Researcher: The target is a 5-oxoprolinase subunit B family protein from Pseudomonadota, possibly one domain of it.

Target sequence: ICIRDRGKTIEIPVDYGGEYATDLPALCDLSGLSDREVVRIHHEATYRVFALGSAPGFGYLHGLDPRIYMPRKTVPSLKIPKGCVTIGGMQTGVAMLTGPNGWNSIGFATLEMFDPTLPSPAMMAPGDTVRFLPARIEL

Starting nanobody, numbered sequentially along the chain: QVQLQESGGGLVQAGGSLRLSCVASGRIRNILWMVWFRQAPGKERKFVAAIKDGKPYYAESVKGRFTISRDNAKNTVHLQMNSLKPEDTAVYYCHSEGEFGPDDYWGKGTQVTVSS

A model of the two together, with the target as the first chain:
């Protein structure tokens, strides 16, 4: 077993709830969980970057607890802001572009995950581990 | 394309049992997990139970009464429902996704009616 192939650990501070968590009430209804429980389950999990998307810096994250799994919207929201922490089916991720999006927003991350002035512009790479750190919880 | 088919629903008296099945067929790759949702008349769809990597997950309202299990050889997930109550009355849907999403697979649903 080769541990060297695991990649690095990325910690992302998240403001859960608040104005950007527009889909948190619906997730609570679907799951039967309180907003506090949804947030706890989301940030206590350890995620793995499964693949990168076409948006610079976007990673599809696997590891979501099935209790807070939420199918993508059949009618996408017209505008999900860059930075929204989202759930789409069995995956979670941070939106890297403001625009139409069918994922379900539960919080907001301000950390810049693509910076072309750095030696390694994209923060995430496949195989990296991601943890979300609750910086603020506004429920 | 994956197709999901539920079966095993029906009419049963309170305290009774039913066993639901969800069979996956078609262009199957790795089905990572399967989730049961239910929808009572006039109400929103609710999570019931899921199985992922052999580990079961349950809504609090069914824990201890329902058991989810998976038969990988037949691409089938079962939901054993014991000690049924009238509030369990709903259409039960199985749901899954492909390994890479966005493929979103739903069954047509199976009616469970629990009479008092």
């Amino acid at each position: 077993i080769c541990i060297r192939d695991r990649g690095k650990t990325i910690e992302i501070p998240v403001d859960y709830g608040g104005e950007y968590a527009t889909d948190l009430p619906a997730l609570c209804d679907l799951s039967g969980l309180s907003d506090r429980e949804v947030v706890r389950i989301h940030h206590e999990a350890t995620y793995r970057v499964f693949a990168l998307g076409s948006a610079p810096g976007f990673g599809y994250l696997h590891g979501l607890d099935p209790r807070i799994y939420m199918p993508r919207k059949t009618v996408p929201s017209l505008k999900i802001p860059k930075g929204c922490v989202t759930i789409g089916g069995m995956q979670t991720g941070v939106a890297m572009l403001t625009g139409p999006n069918g994922w379900n927003s539960i919080g907001f991350a301000t950390l810049e995950m693509f910076d072309p002035t750095l030696p390694s512009p994209a923060m995430m790479a496949p195989g990296d581990t991601v943890r979300f750190l609750p910086a603020r919880i506004e429920l | 394309q994956v197709q999901l088919q539920e079966s095993g629903g029906g009419l049963v008296q309170a305290g009774g049992s039913l066993r639901l099945s969800c069979v996956a067929s078609g262009r199957i790759r790795n089905i990572l997990w399967m989730v049961w949702f239910r929808q009572a008349p006039g109400k929103e769809r609710k999570f019931v139970a899921a199985i992922k990597d052999g580990k079961p997950y349950y809504a609090e309202s069914v824990k201890g009464r329902f058991t989810i299990s998976r038969d990988n050889a037949k691409n089938t997930v079962h939901l054993q429902m014991n000690s049924l109550k009238p509030e369990d009355t709903a259409v039960y849907y199985c749901h899954s996704e492909g390994e890479f999403g966005p493929d979103d697979y739903w069954g047509k649903g199976t009616q469970v009616t629990v009479s008092s």

Modeller: All structures and changes in binding described here are computed predictions, unconfirmed by measurement.

Researcher: The first design pairs W33->M in the binder's CDR1 with Y57->Q in CDR2. W33 rests against target P66, Y69 and M90, and Y57 against target D65, P66 and R67. What happens?

Modeller: The pair is predicted to be strongly deleterious, and no reliable binding pose emerges. Both replacements remove an aromatic ring from around target P66, but their effects cannot be separated here.

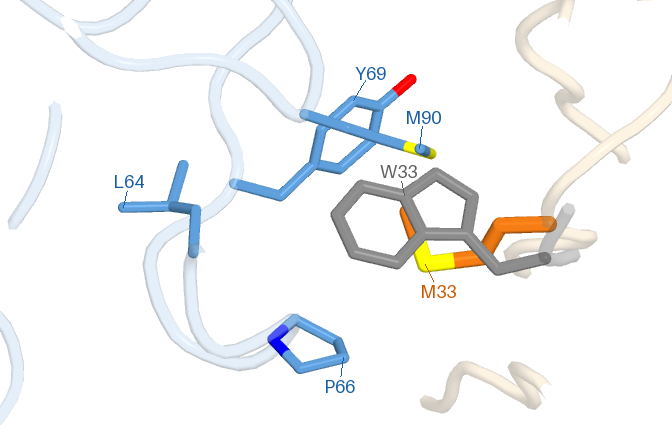
W33->M near target L64, P66, Y69 and M90, with the old side chain gray, the new one orange and target residues blue. Here and below, any dashes link polar atoms that lie close in one sampled model; some don't hold up in repeat predictions, and the text doesn't count them.

Researcher: What about Y57->F with F100->Y? Y57 lies along target D65 to R67, while F100 in CDR3 has no consistent contact.

Modeller: This is predicted to be deleterious. F57 keeps target D65 and P66 but loses R67, and Y100 meets target F50. One ring loses a hydroxyl and the other gains one, and either change could be responsible.

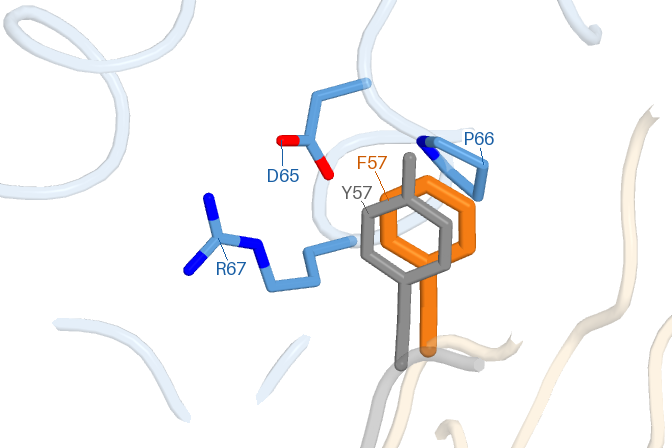
Y57->F beside target D65, P66 and R67.

Researcher: How do A50->W and K52->S fare together in CDR2? A50 only grazes target P66, and K52 leans on it.

Modeller: They are predicted to be strongly deleterious, with no dependable placement of the binder. Tryptophan may be too bulky for the space alanine occupies, or serine too short to cover the proline.

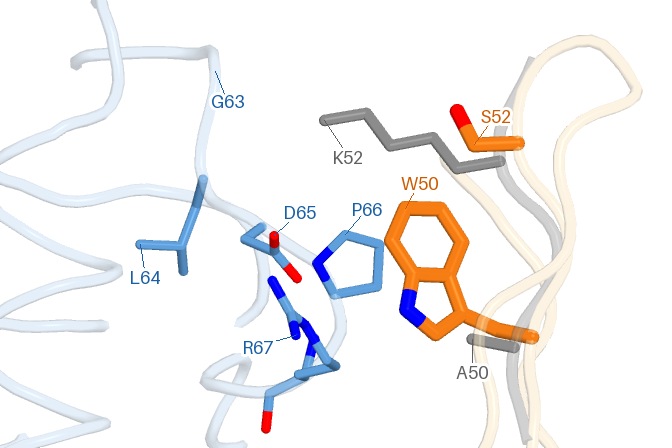
A50->W and K52->S laid onto the earlier design's pose, near target G63 to R67.

Researcher: And Y57->S alone, where the ring covers target D65, P66 and R67?

Modeller: That replacement is predicted to be deleterious. Serine reaches only P66, although framework F37 picks up target P71. A small side chain probably cannot replace the broad surface that tyrosine lays against this loop.

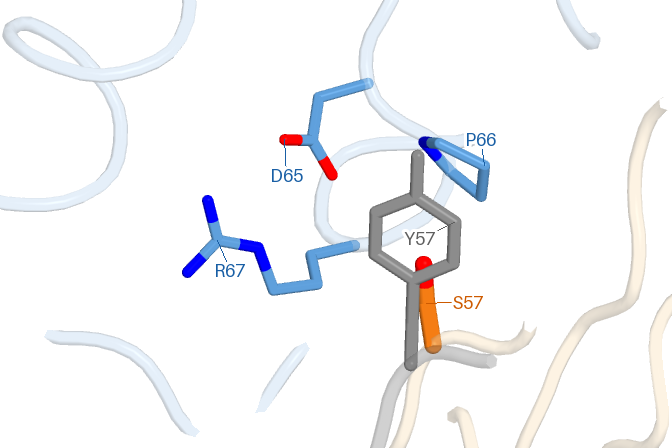
Y57->S beside target D65, P66 and R67.

Researcher: Suppose the only replacement is W33->L, at the position touching target P66, Y69 and M90.

Modeller: It is predicted to be beneficial, and this becomes the best design so far. Leucine touches the same residues, so the contacts alone don't explain the gain. A smaller hydrophobic side chain may simply fit more comfortably among them.

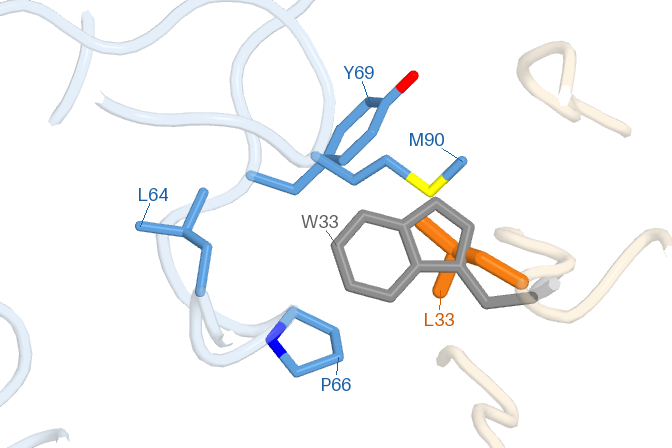
W33->L among target L64, P66, Y69 and M90.

Researcher: With L33 in place, what do L32->W and K52->V do? Here L32 in CDR1 has no lasting contact, while K52 touches target P66 and hydrogen-bonds to the backbone of target L64.

Modeller: Together they are predicted to be beneficial, and both carry forward into the best design so far. W32 settles on target M90, and V52 touches P66 and M90. Binder V35, F37 and R45 gain target Y69, P71 and L30 respectively, while L33 loses P66. Hydrophobic cover around the methionine may outweigh the lost hydrogen bond, though neither replacement can take the credit alone.

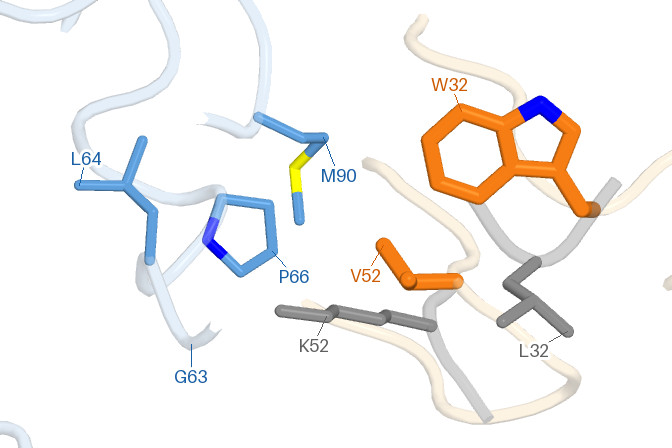
K52->V and L32->W near target G63, L64, P66 and M90.

Researcher: E99 in CDR3 makes no regular contact with the target. What does E99->I bring?

Modeller: The change is predicted to be strongly deleterious. I99 does meet target F50, and a hydrogen bond involving backbone forms with target Q91, but binder V35 loses target Y69. These shifts don't clearly account for so large a setback. A branched, nonpolar residue might disturb the shape of CDR3.

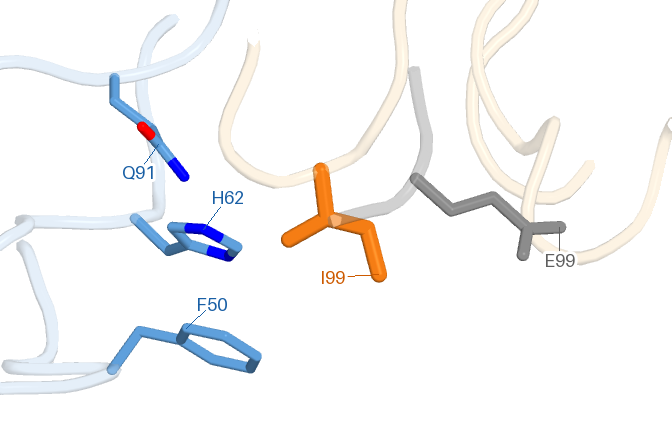
E99->I near target F50, H62 and Q91.

Researcher: Further along CDR3, take D103->E with D104->T. D103 has no stable contact, and D104 just brushes target P71 and R72.

Modeller: That pair is predicted to be neutral, so the best design so far stands. Neither new residue engages the target consistently. These positions probably lie at the margin, where such polar exchanges matter little.

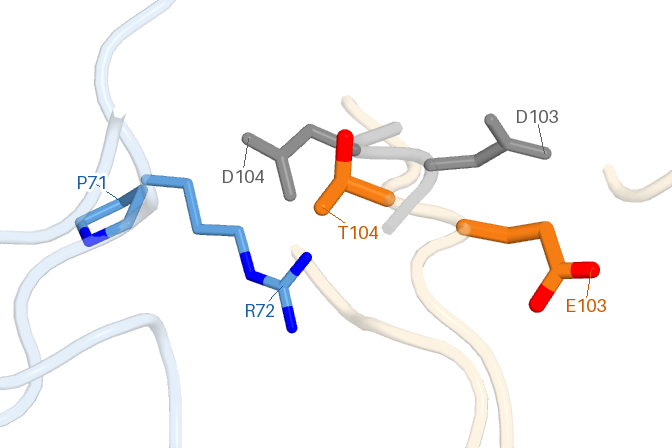
D104->T and D103->E near target P71 and R72.

Researcher: V52 sits against target P66 and M90. What about V52->R?

Modeller: Arginine is predicted to be strongly deleterious. It keeps P66 and hydrogen-bonds to the target L64 backbone, as lysine did, but gives up M90. Binder L33 regains target P66, while V35 loses Y69. A long, charged side chain seems poorly suited to this nonpolar patch, even with a hydrogen bond.

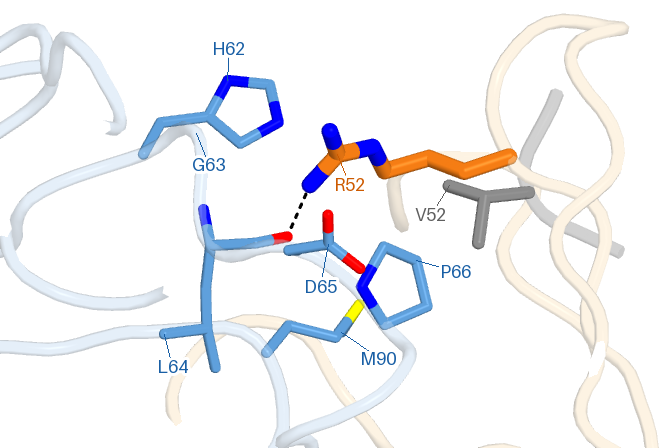
V52->R near target H62 to P66 and M90.

Researcher: How does Y57->Q fare by itself? In the best design so far, Y57 rests on target P66.

Modeller: It is predicted to be strongly deleterious, yielding no trustworthy pose. Aromatic rings stack well on proline, and flexible, polar glutamine probably cannot substitute. This replacement might also have been enough to explain the first design's result.

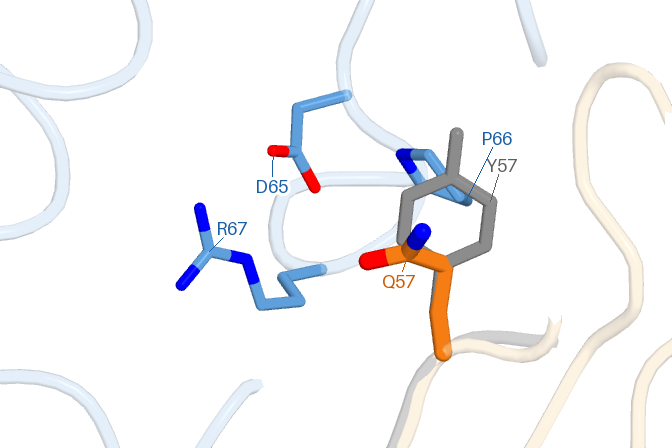
Y57->Q laid onto the earlier design's pose, beside target D65, P66 and R67.

Researcher: Consider V52->I, again at the position touching target P66 and M90.

Modeller: This too is predicted to be strongly deleterious, and the binder finds no convincing pose. Isoleucine adds just one carbon, so hydrophobicity alone is not enough. Its rigid, branched shape may fit badly, but that is tentative, since longer, flexible side chains can still dock here.

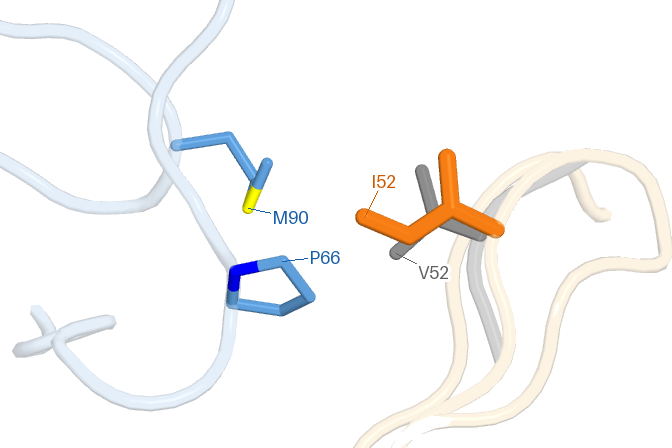
V52->I beside target P66 and M90.

Researcher: And V52->Q, in place of the same valine against target P66 and M90?

Modeller: Glutamine is predicted to be deleterious, though less so than arginine or isoleucine. It holds P66 but not M90. Binder F47 and A50 also lose target P66, while Y57 gains R67. Valine's compact, nonpolar shape appears better at bridging the proline and methionine.

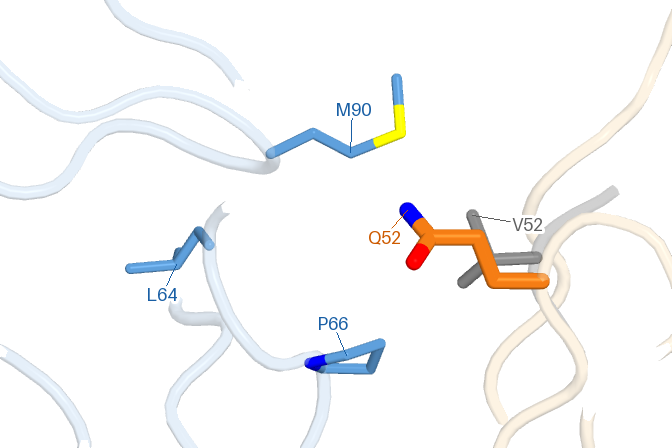
V52->Q near target L64, P66 and M90.

Researcher: Now Y58->K in CDR2 comes with E97->R in CDR3. Y58 skims target R67, and E97 both presses on and hydrogen-bonds to target Y69.

Modeller: The combination is predicted to be strongly deleterious, leaving the pose uncertain. Arginine cannot accept a hydrogen bond as glutamate does, and both replacements add positive charge near target arginines. Either could contribute.

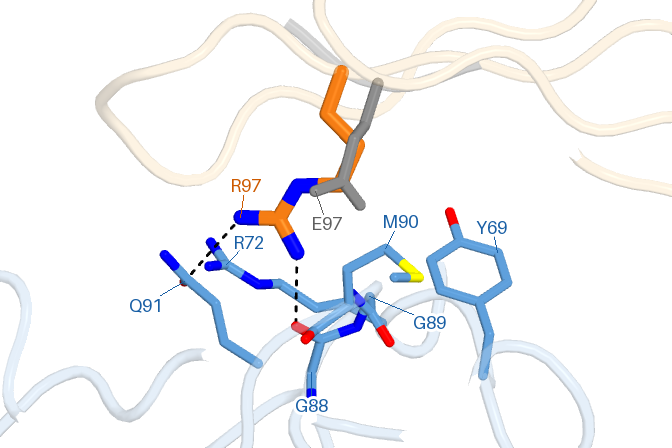
E97->R near target Y69, R72 and G88 to Q91.

Researcher: What if E97->S is the only change, at that hydrogen bond to target Y69?

Modeller: Serine is predicted to be strongly deleterious. It still touches Y69, but the hydrogen bond disappears. Binder V52 also loses target M90, while Y57 gains R67. Glutamate's reach and its ability to accept a hydrogen bond both seem important here.

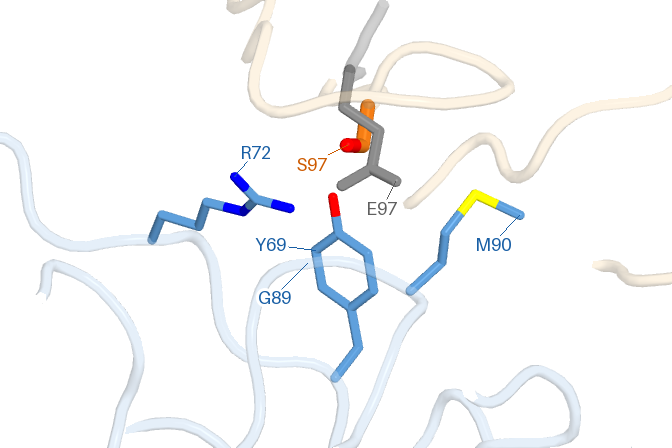
E97->S near target Y69, R72, G89 and M90.

Researcher: Take Y58->H with H95->F. Y58 lightly touches target R67, while H95 in CDR3 hydrogen-bonds to target Y69 and lies against Y69 and P71.

Modeller: These are predicted to be strongly deleterious, with no credible docked arrangement. Phenylalanine keeps a ring but cannot make histidine's hydrogen bond. That is a plausible cause, although a contribution from position 58 cannot be excluded.

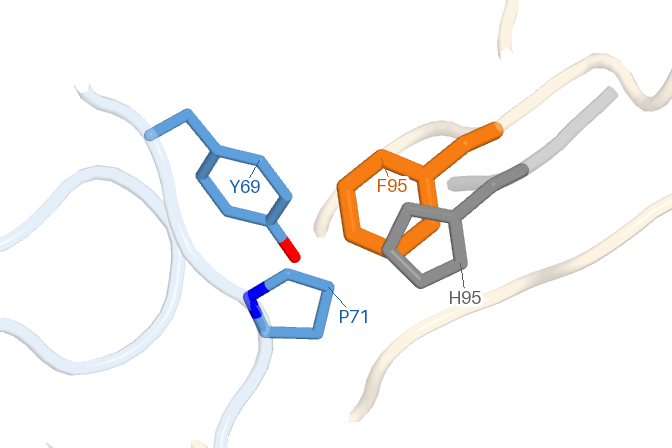
H95->F beside target Y69 and P71.

Researcher: P102 in CDR3 makes only a glancing contact with target R72. What does P102->A do?

Modeller: It is predicted to be beneficial and joins the best design so far. Alanine itself hardly touches R72, but its neighbours shift: binder F100 gains target A51 and Y60, and the G101 backbone hydrogen-bonds to target R72. Binder F37 loses target P71. Removing proline's backbone constraint probably lets the loop settle against the target.

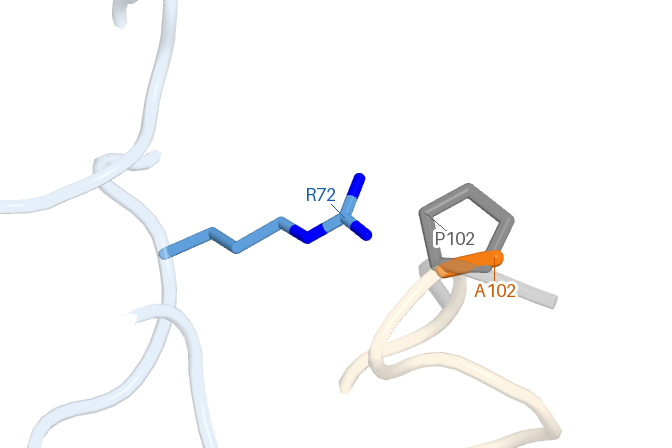
P102->A near target R72.

Researcher: On that background, Y57 touches target D65 and P66. What about Y57->D?

Modeller: Aspartate is predicted to be strongly deleterious, and no pose can be assigned with confidence. It removes the ring from P66 and brings a negative charge near target D65, both likely liabilities.

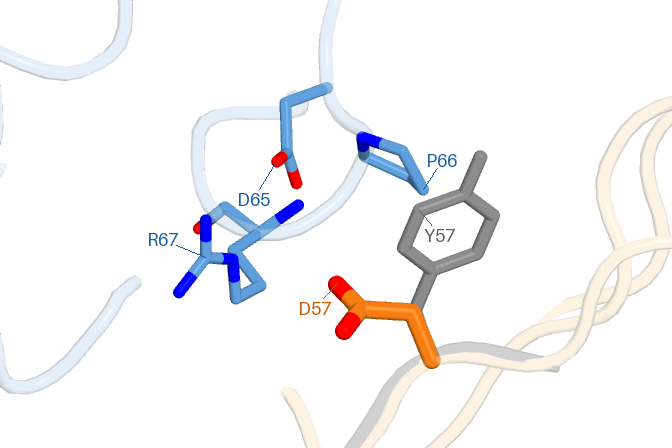
Y57->D laid onto the earlier design's pose, beside target D65, P66 and R67.

Researcher: I28 in CDR1 has no persistent target contact. How does I28->T turn out?

Modeller: The replacement is predicted to be strongly deleterious. Threonine also stays clear of the target, and binder V35 loses target Y69. The contacts explain little of this. Isoleucine may support the shape of CDR1 from within the binder.

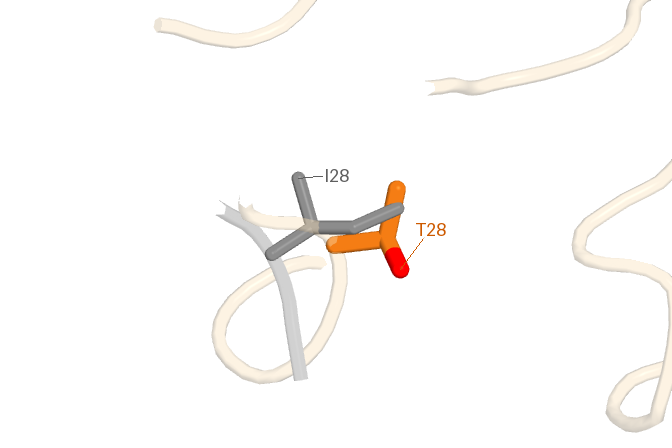
I28->T, with no target residue close enough to be drawn.

Researcher: Which design is best overall?

Modeller: It carries L32->W, W33->L, K52->V and P102->A. It is predicted to bind far better than the starting nanobody, and its modelled interface is confident.

Final sequence: QVQLQESGGGLVQAGGSLRLSCVASGRIRNIWLMVWFRQAPGKERKFVAAIVDGKPYYAESVKGRFTISRDNAKNTVHLQMNSLKPEDTAVYYCHSEGEFGADDYWGKGTQVTVSS

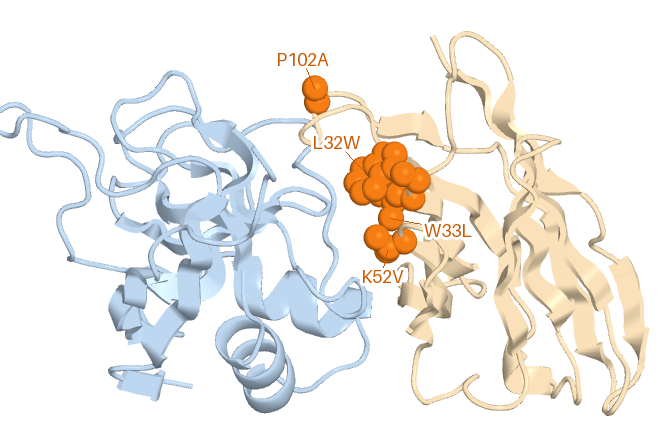
The whole final complex, with the target pale blue, the binder pale orange and side chains that differ from the start as orange spheres.

Researcher: What does this target want from a binder?

Modeller: The predictions favor well-fitted hydrophobic cover over the target loops bearing P66, Y69 and M90. That means leucine at binder position 33, tryptophan at 32 paired with compact valine at 52, and tyrosine at 57 against the proline. Target Y69 also appears to need polar partners, supplied by binder H95 and E97, with E97 additionally hydrogen-bonding to the target M90 backbone.

In CDR3, the predictions favor alanine over proline at 102, with binder F100 lying on target F50, A51 and Y60 and the neighbouring backbone bonding to R72. Framework F37, R45, K46 and F47 hold the target helix at D29 and L30, partly through backbone hydrogen bonds, though no replacement probes them.

The predictions argue against small or polar substitutes for the ring at binder 57, larger residues at 52, and giving up the hydrogen bonds to target Y69. They also favor keeping binder I28 and E99, which seem to matter despite having no consistent contact with the target.